Biochemist: Which surface of the target does the binder cover?

Structural biologist: A patch of helices, loops and strand in the C-terminal half of EDF46_0786, a UPF0102 protein from Actinomycetes. The structures and binding effects we discuss are all computed, not measured.

Biochemist: The target sequence is: MTEDRTHSSPDRGSSPDRGSRLELGAAGEEIAAEYLRECGYRVLARNWRCPEGEIDIVVADDDWVVVVEVKTRSSHAAGHPFESVTPTKLARLRRLTGAWARENPREGSRLRVDAVAVTVAGTAPPTVEHLENVA

Our first template, a helical minibinder of 89 residues, is: MSELVRALERLVDAAFELMRRRRDRLGERYRPIMGIPGMFRLFPILMRLVGEAAEELGLEENEEEIEDAVAERMEERWQEFLEELRRRQ

Backbone model:
């Protein structure tokens, strides 16, 4: 005697908070990767892990290897996505960048840490903001 | 070592006070997003200073500990700065 006239519980809503955050973050990371490719970078790694933590995206061009921290928010979330890229997160990213470079030496390239913010707004195109050299 | 950390913490406090004064000069035109580039510019400057100070004082083995302490102080000041902006809005 279940009624489906009111669609109050979509399929992906069985674990809505955790599932929705994972889907949003994954979508934002993909948007950031595509944005970086459009800027002329090649993606070297995604979700790279070491004992000290994880790097979201590593990209490179002829001159730079760039470690990229991605923050994704819905358009209705409070505050700017970059507010959660805190000084302690930046300190961790510096150590992770060193770890990546030791395992992946690249002659002639300089290292940089960037932050990319992705705001997802329902059916509207997402917005991307990019800050270079943040750590 | 704790003397260096305290000096760097005072520098962090002074840097955020300058950011607060800039915010106050702009008044209601200052938006919270405008403080984000300032914080991101300040961080690498402070980390470079930590590295140079640690090398000069023979504290290289403590460099990460000093970086973490400075980052924690910056994080406290940044959260206070953001909270002040929200109250003004």
């Amino acid at each position: 005697m279940t009624e489906d006239r009111t669609h109050s519980s979509p399929d992906r809503g069985s674990s809505p908070d955790r599932g929705s955050r994972l889907e949003l973050g994954a979508a934002g990371e993909e948007i950031a990767a595509e944005y970086l490719r459009e800027c002329g970078y090649r993606v070297l790694a995604r979700n790279w892990r070491c004992p000290e933590g994880e790097i979201d995206i590593v990209v490179a061009d002829d001159d730079w290897v760039v470690v990229v921290e991605v923050k994704t928010r819905s358009s209705h979330a409070a505050g700017h996505p970059f507010e959660s890229v805190t000084p302690t997160k930046l300190a961790r990213l510096r150590r992770l960048t060193g770890a990546w470079a030791r395992e992946n030496p690249r002659e002639g390239s300089r290292l940089r840490v960037d932050a990319v913010a992705v705001t997802v707004a329902g059916t509207a195109p997402p917005t991307v903001e990019h800050l270079e050299n943040v750590a | 070592m704790s003397e260096l950390v305290r000096a760097l913490e005072r520098l962090v406090d002074a840097a955020f006070e300058l950011m607060r004064r800039r915010r106050d000069r702009l008044g209601e035109r200052y938006r919270p997003i405008m403080g984000i580039p300032g914080m991101f510019r300040l961080f690498p400057i402070l980390m470079r200073l930590v590295g140079e100070a640690a090398e000069e004082l023979g504290l290289e083995e403590n460099e990460e500990e000093i970086e973490d302490a400075v980052a924690e102080r910056m994080e406290e000041r940044w959260q206070e700065f953001l909270e002040e902006l929200r109250r003004r809005q």

Each design edits the template, the best binder so far. Take I36R/L82H. Binder I36, in helix 2, lies against target H80, F82 and E83, while binder L82, in helix 3, grazes E83. Would this bind better or worse?

Structural biologist: Worse, by prediction, so the template stays. R36 keeps target F82 and E83 but loses H80, and binder H82 settles against E83. Arginine may suit that aromatic patch less than isoleucine, though either edit could be responsible.

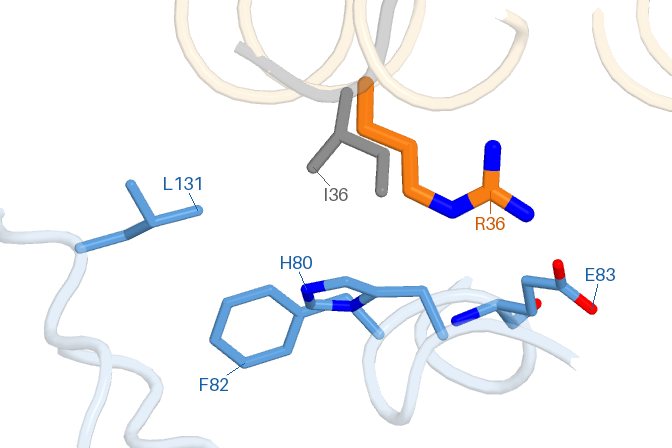
I36R with target H80, F82, E83 and L131; in close-ups the old side chain is gray, the new one orange and the target's residues blue. These views use one predicted model apiece and draw its polar contacts as dashes; the text goes by what most predictions agree on, which may be fewer bonds.

Biochemist: E67D/E72Y/E75D, all in helix 3. E67 forms a salt bridge with target R94, E72 skims target T88, and E75 hydrogen-bonds to target T86 and T88. How does the bound state respond?

Structural biologist: Its predicted stability is about the same, and we keep the template. The shorter D67 hardly reaches R94, Y72 still only skims T88, and D75 holds T88 but releases T86. The lost links seem dispensable here.

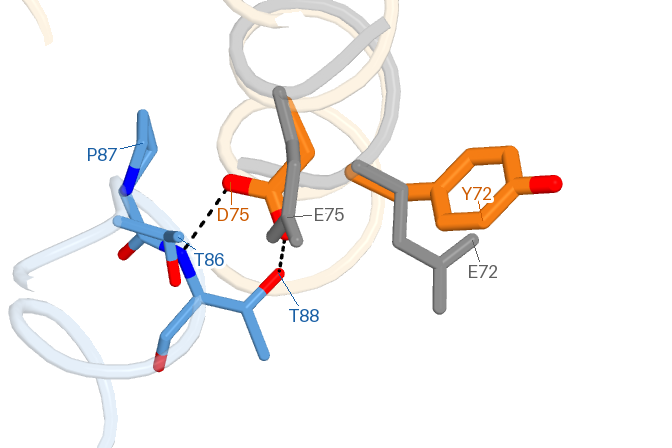
E75D and E72Y with target T86, P87 and T88.

Biochemist: F43L/E64D/A71L. F43, in helix 2, nestles among target P87, L90, A91, R94 and A135. In helix 3, E64 touches target R95, and A71 meets target P87 and T88. Is binding left intact?

Structural biologist: No, predicted binding is severely impaired. L43 loses P87 and A135, D64 disengages, and L71 trades T88 for target A91. Binder F40 and P44 shed contacts too. Leucine probably underfills the space the ring occupied, but the other edits may contribute.

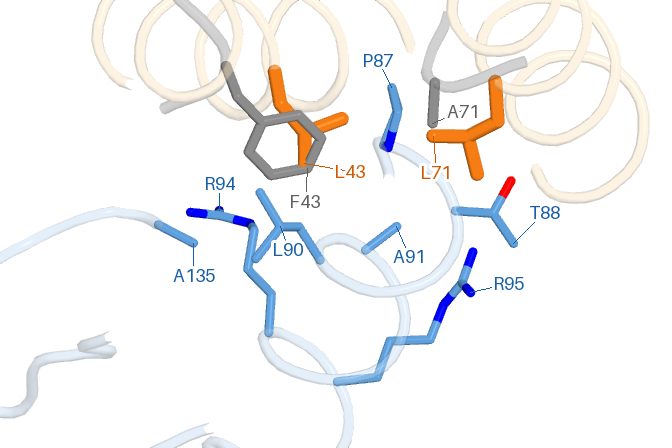
F43L and A71L with target P87, T88, L90, A91, R94, R95 and A135.

Biochemist: F40Y/M47Y, both in helix 2. F40 sits among target F82, V85, L90, L131 and V134, and M47 leans on target R94. Is recognition compromised?

Structural biologist: Yes, in the model it is. Y40 keeps its neighbours, and both tyrosines hydrogen-bond to target backbone, but binder M39 loses target P87 and binder F43 loses R94. Burying a hydroxyl means stripping away its water, which the new bonds may not repay.

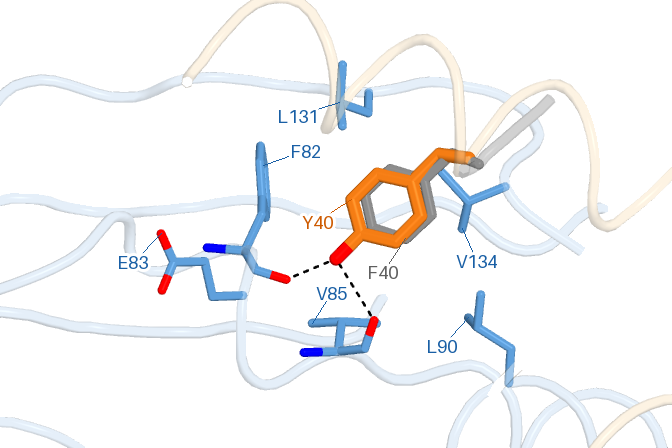
F40Y with target F82, E83, V85, L90, L131 and V134.

Biochemist: M47W/Q79H. M47 again rests on target R94, and Q79, in helix 3, brushes target T86. Is that bad news for binding?

Structural biologist: Yes, binding is expected to suffer. W47 spreads over target A91, R94 and A135, while H79 has no lasting contact. As with Y47, binder M39 loses target P87 and binder F43 loses R94, suggesting that a ring at 47 crowds its neighbours.

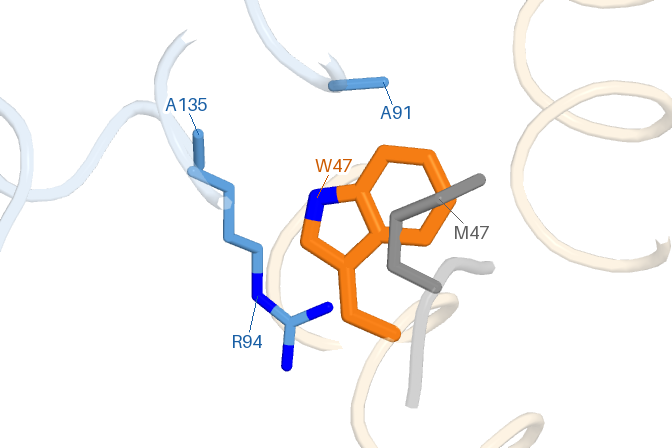
M47W with target A91, R94 and A135.

Biochemist: A71G alone, removing the methyl that meets target P87 and T88. Better or worse than the template?

Structural biologist: Far worse, the prediction says. G71 scarcely reaches P87, and binder E75 fits less closely against T88. Glycine both removes a snug contact and makes a helix more flexible, and either could explain the drop.

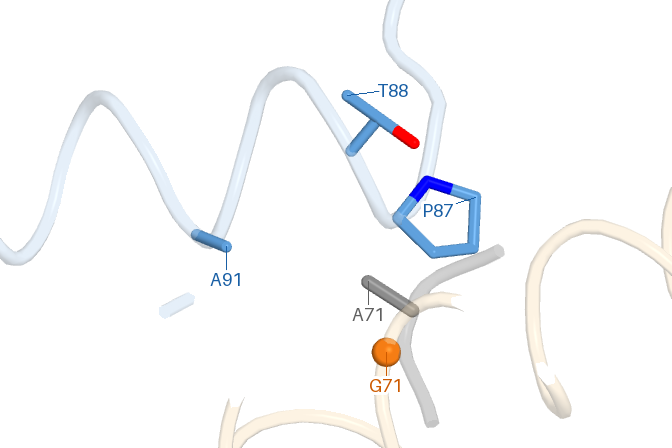
A71G with target P87, T88 and A91.

Biochemist: R10E/I33R/L46M. I33, in helix 2, touches target H80. Neither R10, in helix 1, nor L46, in helix 2, has a steady partner on the target. What happens to the bound state?

Structural biologist: It is predicted to be stabilised, and this becomes the template. R33 keeps H80 and adds a salt bridge to target E129, while E10 and M46 stay off the target. The bridge is the visible change, but that doesn't establish it as the cause.

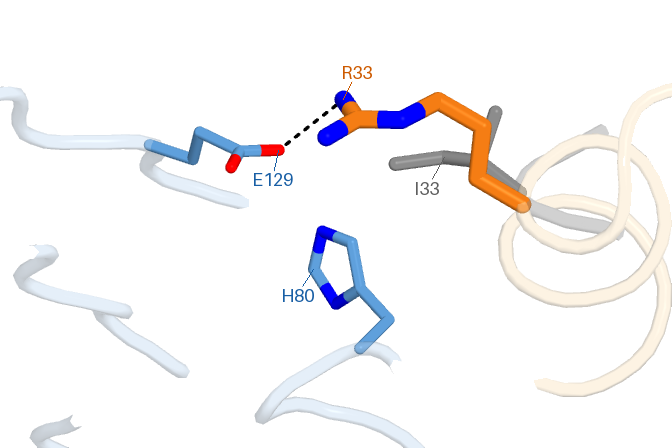
I33R with target H80 and E129.

Biochemist: R33E reverses the charge on the residue that touches target H80 and pairs with target E129. Does binding survive?

Structural biologist: Yes, predicted binding is essentially untouched, and R33 stays. E33 retains H80 without the bridge. So that ion pair seems to be worth little, as is common where water competes for the charges.

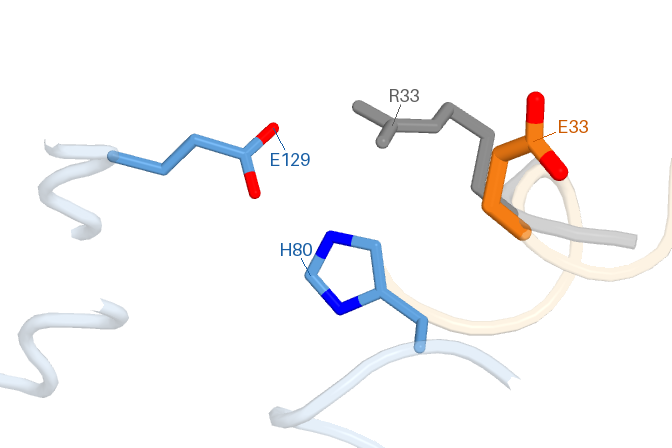
R33E with target H80 and E129.

Biochemist: F40Y/F43Y/D68E. F40 occupies the hydrophobic patch around target V85 and L131, F43 lies by target L90 and A91, and D68, in helix 3, pairs with target R95. Does recognition suffer?

Structural biologist: Yes, the predicted loss is large. The model cannot place the binder with confidence, so there are no contacts to interpret. Adding hydroxyls to both rings in largely nonpolar surroundings is a plausible cause, but only a guess.

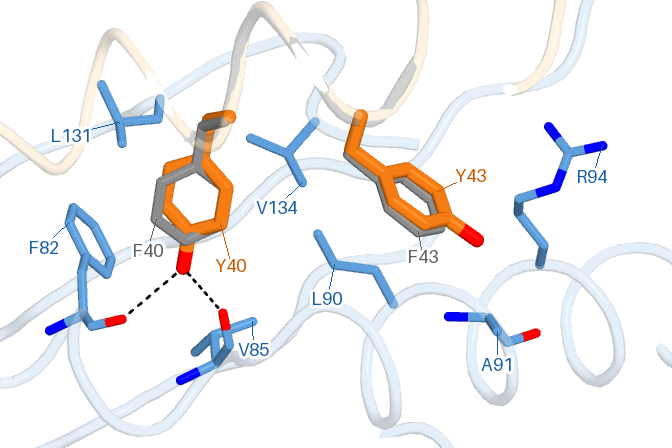
F40Y and F43Y with target F82, V85, L90, A91, R94, L131 and V134.

Biochemist: P37K/L85Y. Neither P37, in helix 2, nor L85, in helix 3, makes lasting contact with the target. Good news or bad?

Structural biologist: Good news: predicted binding rises, and both edits enter the template. K37 lies against target L131, binder M39 gains target L90, and Y85 stays clear, though some contacts elsewhere lapse. Lysine's long carbon chain can cover a leucine, and removing proline may relax the helix, but Y85 could matter too.

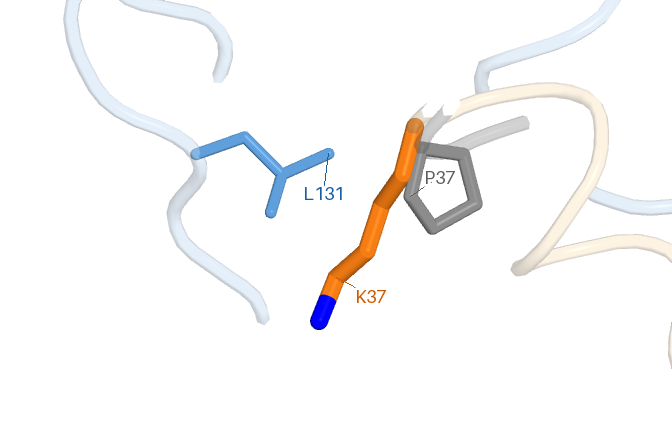
P37K with target L131.

Biochemist: R33F/A71Q. R33 pairs with target E129, and A71 now only grazes target P87, T88 and A91. Would binding be stronger or weaker?

Structural biologist: Neither; it is computed to be about the same, so the template holds. F33 touches target H80, F82 and L131, and Q71 hydrogen-bonds to T88. The salt bridges to E129 and target R95 disappear, so gains and losses may cancel.

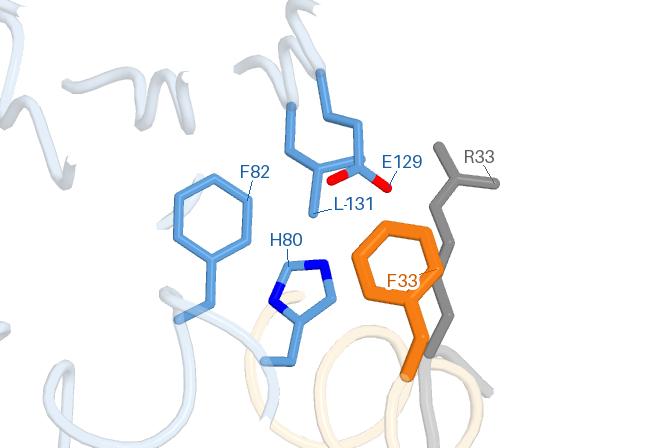
R33F with target H80, F82, E129 and L131.

Biochemist: F43E/A71Y. F43 spans target P87, L90, A91, R94 and A135, with A71 lightly touching P87, T88 and A91. What is the effect on the bound state?

Structural biologist: It is strongly destabilised in the model. E43 keeps L90 and forms a salt bridge with R94, which binder E67 loses. Y71 presses against P87 and A91. An ion pair probably cannot replace the ring's broad nonpolar contact, though the bulk of Y71 may also hurt.

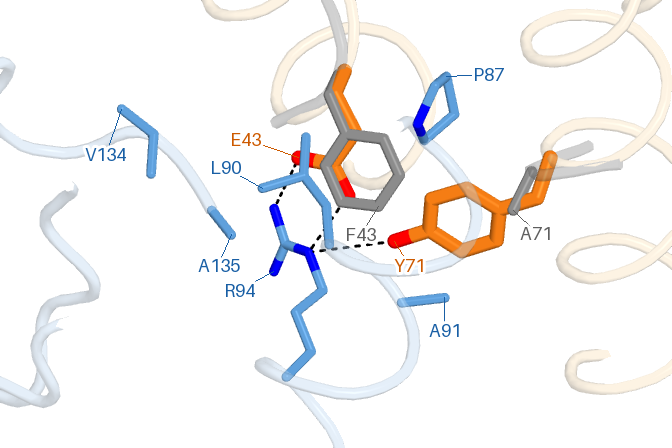
F43E and A71Y with target P87, L90, A91, R94, V134 and A135.

Biochemist: R33P/F40Y. R33 bridges to target E129, and F40 is surrounded by target F82, V85, L90, L131 and V134. Is binding preserved?

Structural biologist: No, it is predicted to weaken. P33 just brushes target H80, Y40 hydrogen-bonds to the backbone of F82, and binder K37 and P44 lose L131 and V134 respectively. Proline may disturb the helix, but every design with Y40 has fallen behind, which casts suspicion on the hydroxyl.

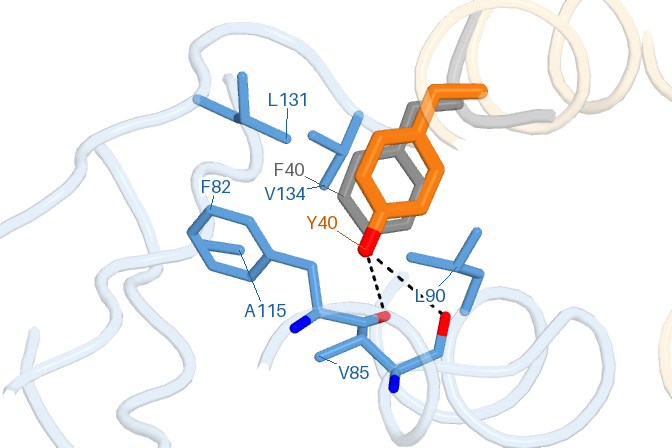
F40Y with target F82, V85, L90, A115, L131 and V134.

Biochemist: F43V/D68E/W78H. F43 reaches from target P87 to A135, D68 pairs with target R95, and W78, in helix 3, covers target T86 and P87. Is recognition impaired?

Structural biologist: Yes, heavily, according to the prediction. V43 retains only P87 and target L90, H78 disengages, and E68 preserves the salt bridge. Shrinking both aromatic residues likely leaves too much surface uncovered, though I can't apportion the loss.

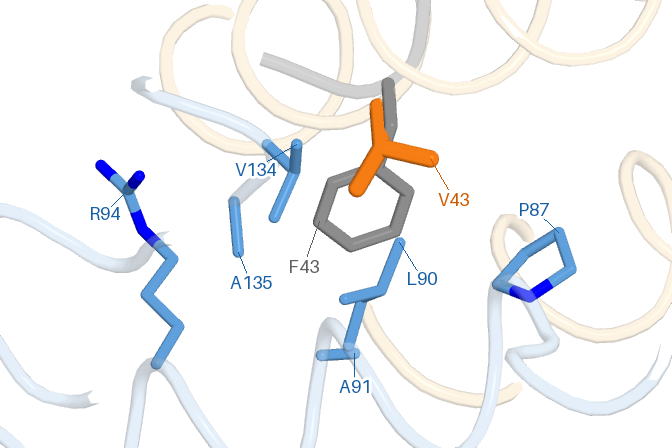
F43V with target P87, L90, A91, R94, V134 and A135.

Biochemist: D68M by itself replaces the acid paired with target R95. Is that bad news?

Structural biologist: It's neutral news in the model, and D68 stays. M68 gives up the bridge and rests on target T88, while binder A71 closes in on target P87 and T88. Either the bridge adds little or the new packing compensates.

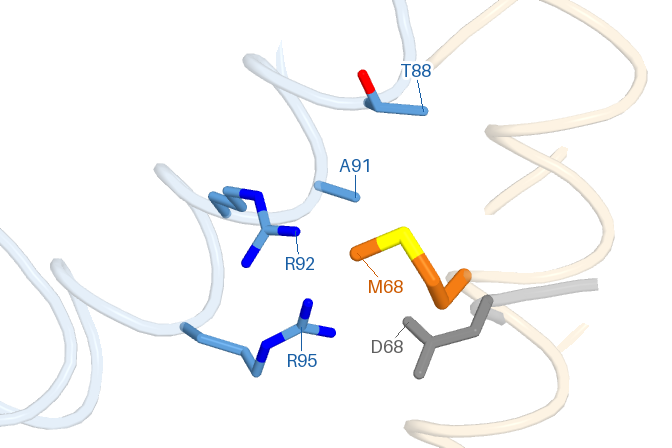
D68M with target T88, A91, R92 and R95.

Biochemist: I36L/W78R. I36 contacts target H80, F82 and E83, and W78 lies over target T86 and P87. Does this bind better or worse?

Structural biologist: Predicted binding is worse. L36 loses F82. R78 keeps T86 and P87 and hydrogen-bonds to the backbone of E83, but binder M39 comes away from P87 and target L90. Side-chain shape may matter at either site, since even the isomer of isoleucine fits differently.

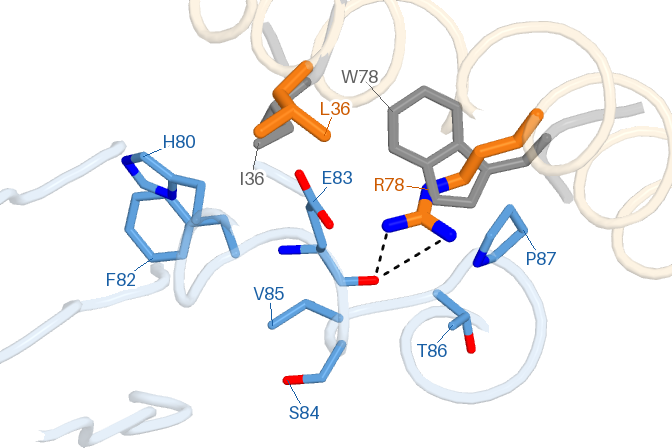
W78R and I36L with target H80, F82, E83, S84, V85, T86 and P87.

Biochemist: P44R. This proline, in helix 2, touches target V134. How does the bound state fare?

Structural biologist: The model has it stabilised, and R44 joins the template. The arginine extends along target N133, V134 and A135 and hydrogen-bonds to the backbone of N133, although binder F40 loses target F82. Its reach probably suits that terminal loop, and replacing proline may also help the helix.

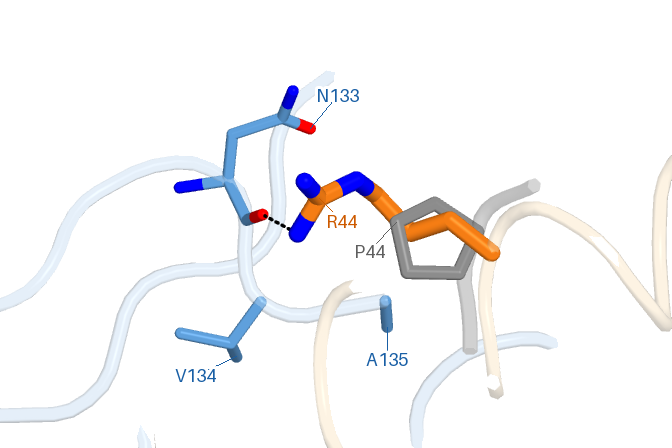
P44R with target N133, V134 and A135.

Biochemist: A71T, where the alanine currently meets target T88. Does that leave binding intact?

Structural biologist: Yes, predicted binding is essentially unchanged, and we keep A71. T71 touches target P87 instead, and binder E75 loosens against T88. There seems to be room for a modestly larger side chain, with no reward for it.

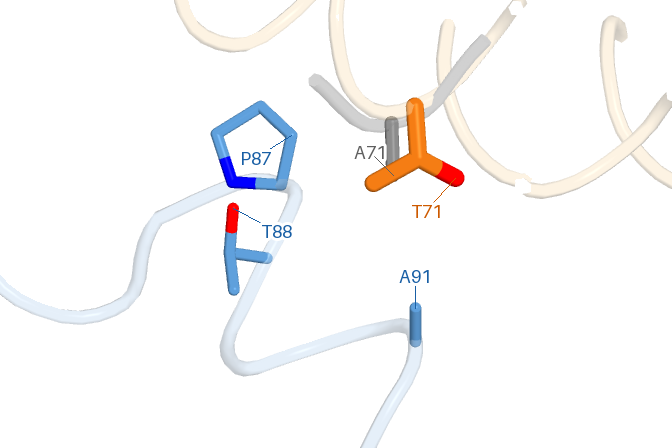
A71T with target P87, T88 and A91.

Biochemist: E67Q/E72I/R86Y, all in helix 3. E67 pairs with target R94, E72 skims target T88, and binder R86 pairs with target E83. Is recognition compromised?

Structural biologist: No, it is expected to be about the same, so the template stands. Q67 and I72 only brush R94 and T88, while Y86 hydrogen-bonds to E83 and touches target G79. The salt bridges again look replaceable.

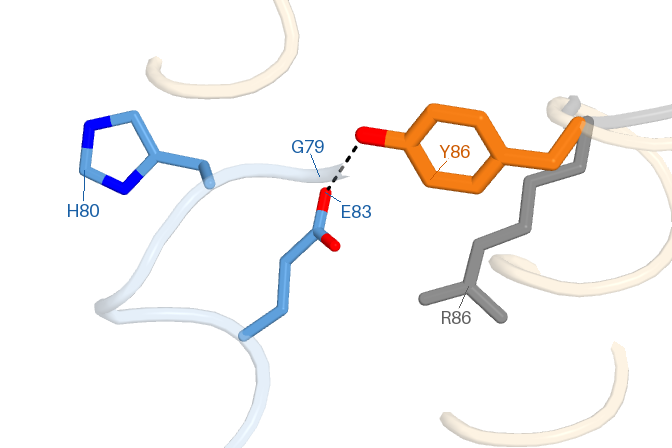
R86Y with target G79, H80 and E83.

Biochemist: Which design comes out best overall?

Structural biologist: The one carrying R10E/I33R/P37K/P44R/L46M/L85Y. It has a confidently modelled interface and is predicted to bind far better than the start: MSELVRALEELVDAAFELMRRRRDRLGERYRPRMGIKGMFRLFRIMMRLVGEAAEELGLEENEEEIEDAVAERMEERWQEFLEEYRRRQ

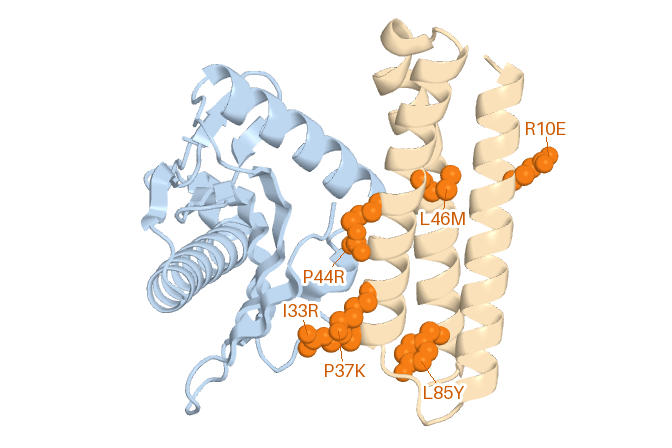
The final complex, with the target pale blue, the binder pale orange and side chains that differ from the start as orange spheres.

Biochemist: So what does this target want from a binder?

Structural biologist: The predictions favor a nonpolar centre on helix 2: binder F40 against target V85, L90, L131 and V134, and binder F43 against target P87, L90, A91, R94 and A135. Around it, they favor keeping binder I36, M47 and W78. Every design replacing one of these fared worse, though always alongside other edits.

They also favor long side chains in place of the helix 2 prolines: R44 along target N133 to A135, the one gain traced to a single edit, and, less certainly, K37 over target L131. On helix 3, alanine or threonine suits position 71, and an acid at 75 holds target T88. Positions 33, 67, 68 and 86 appear tolerant, with no salt bridge proving essential.

The predictions argue against glycine at 71 and, more tentatively, against tyrosine at 40, smaller or more polar residues at 43, and rings at 47 or 71. New hydrogen bonds tend not to help when the surrounding packing is lost.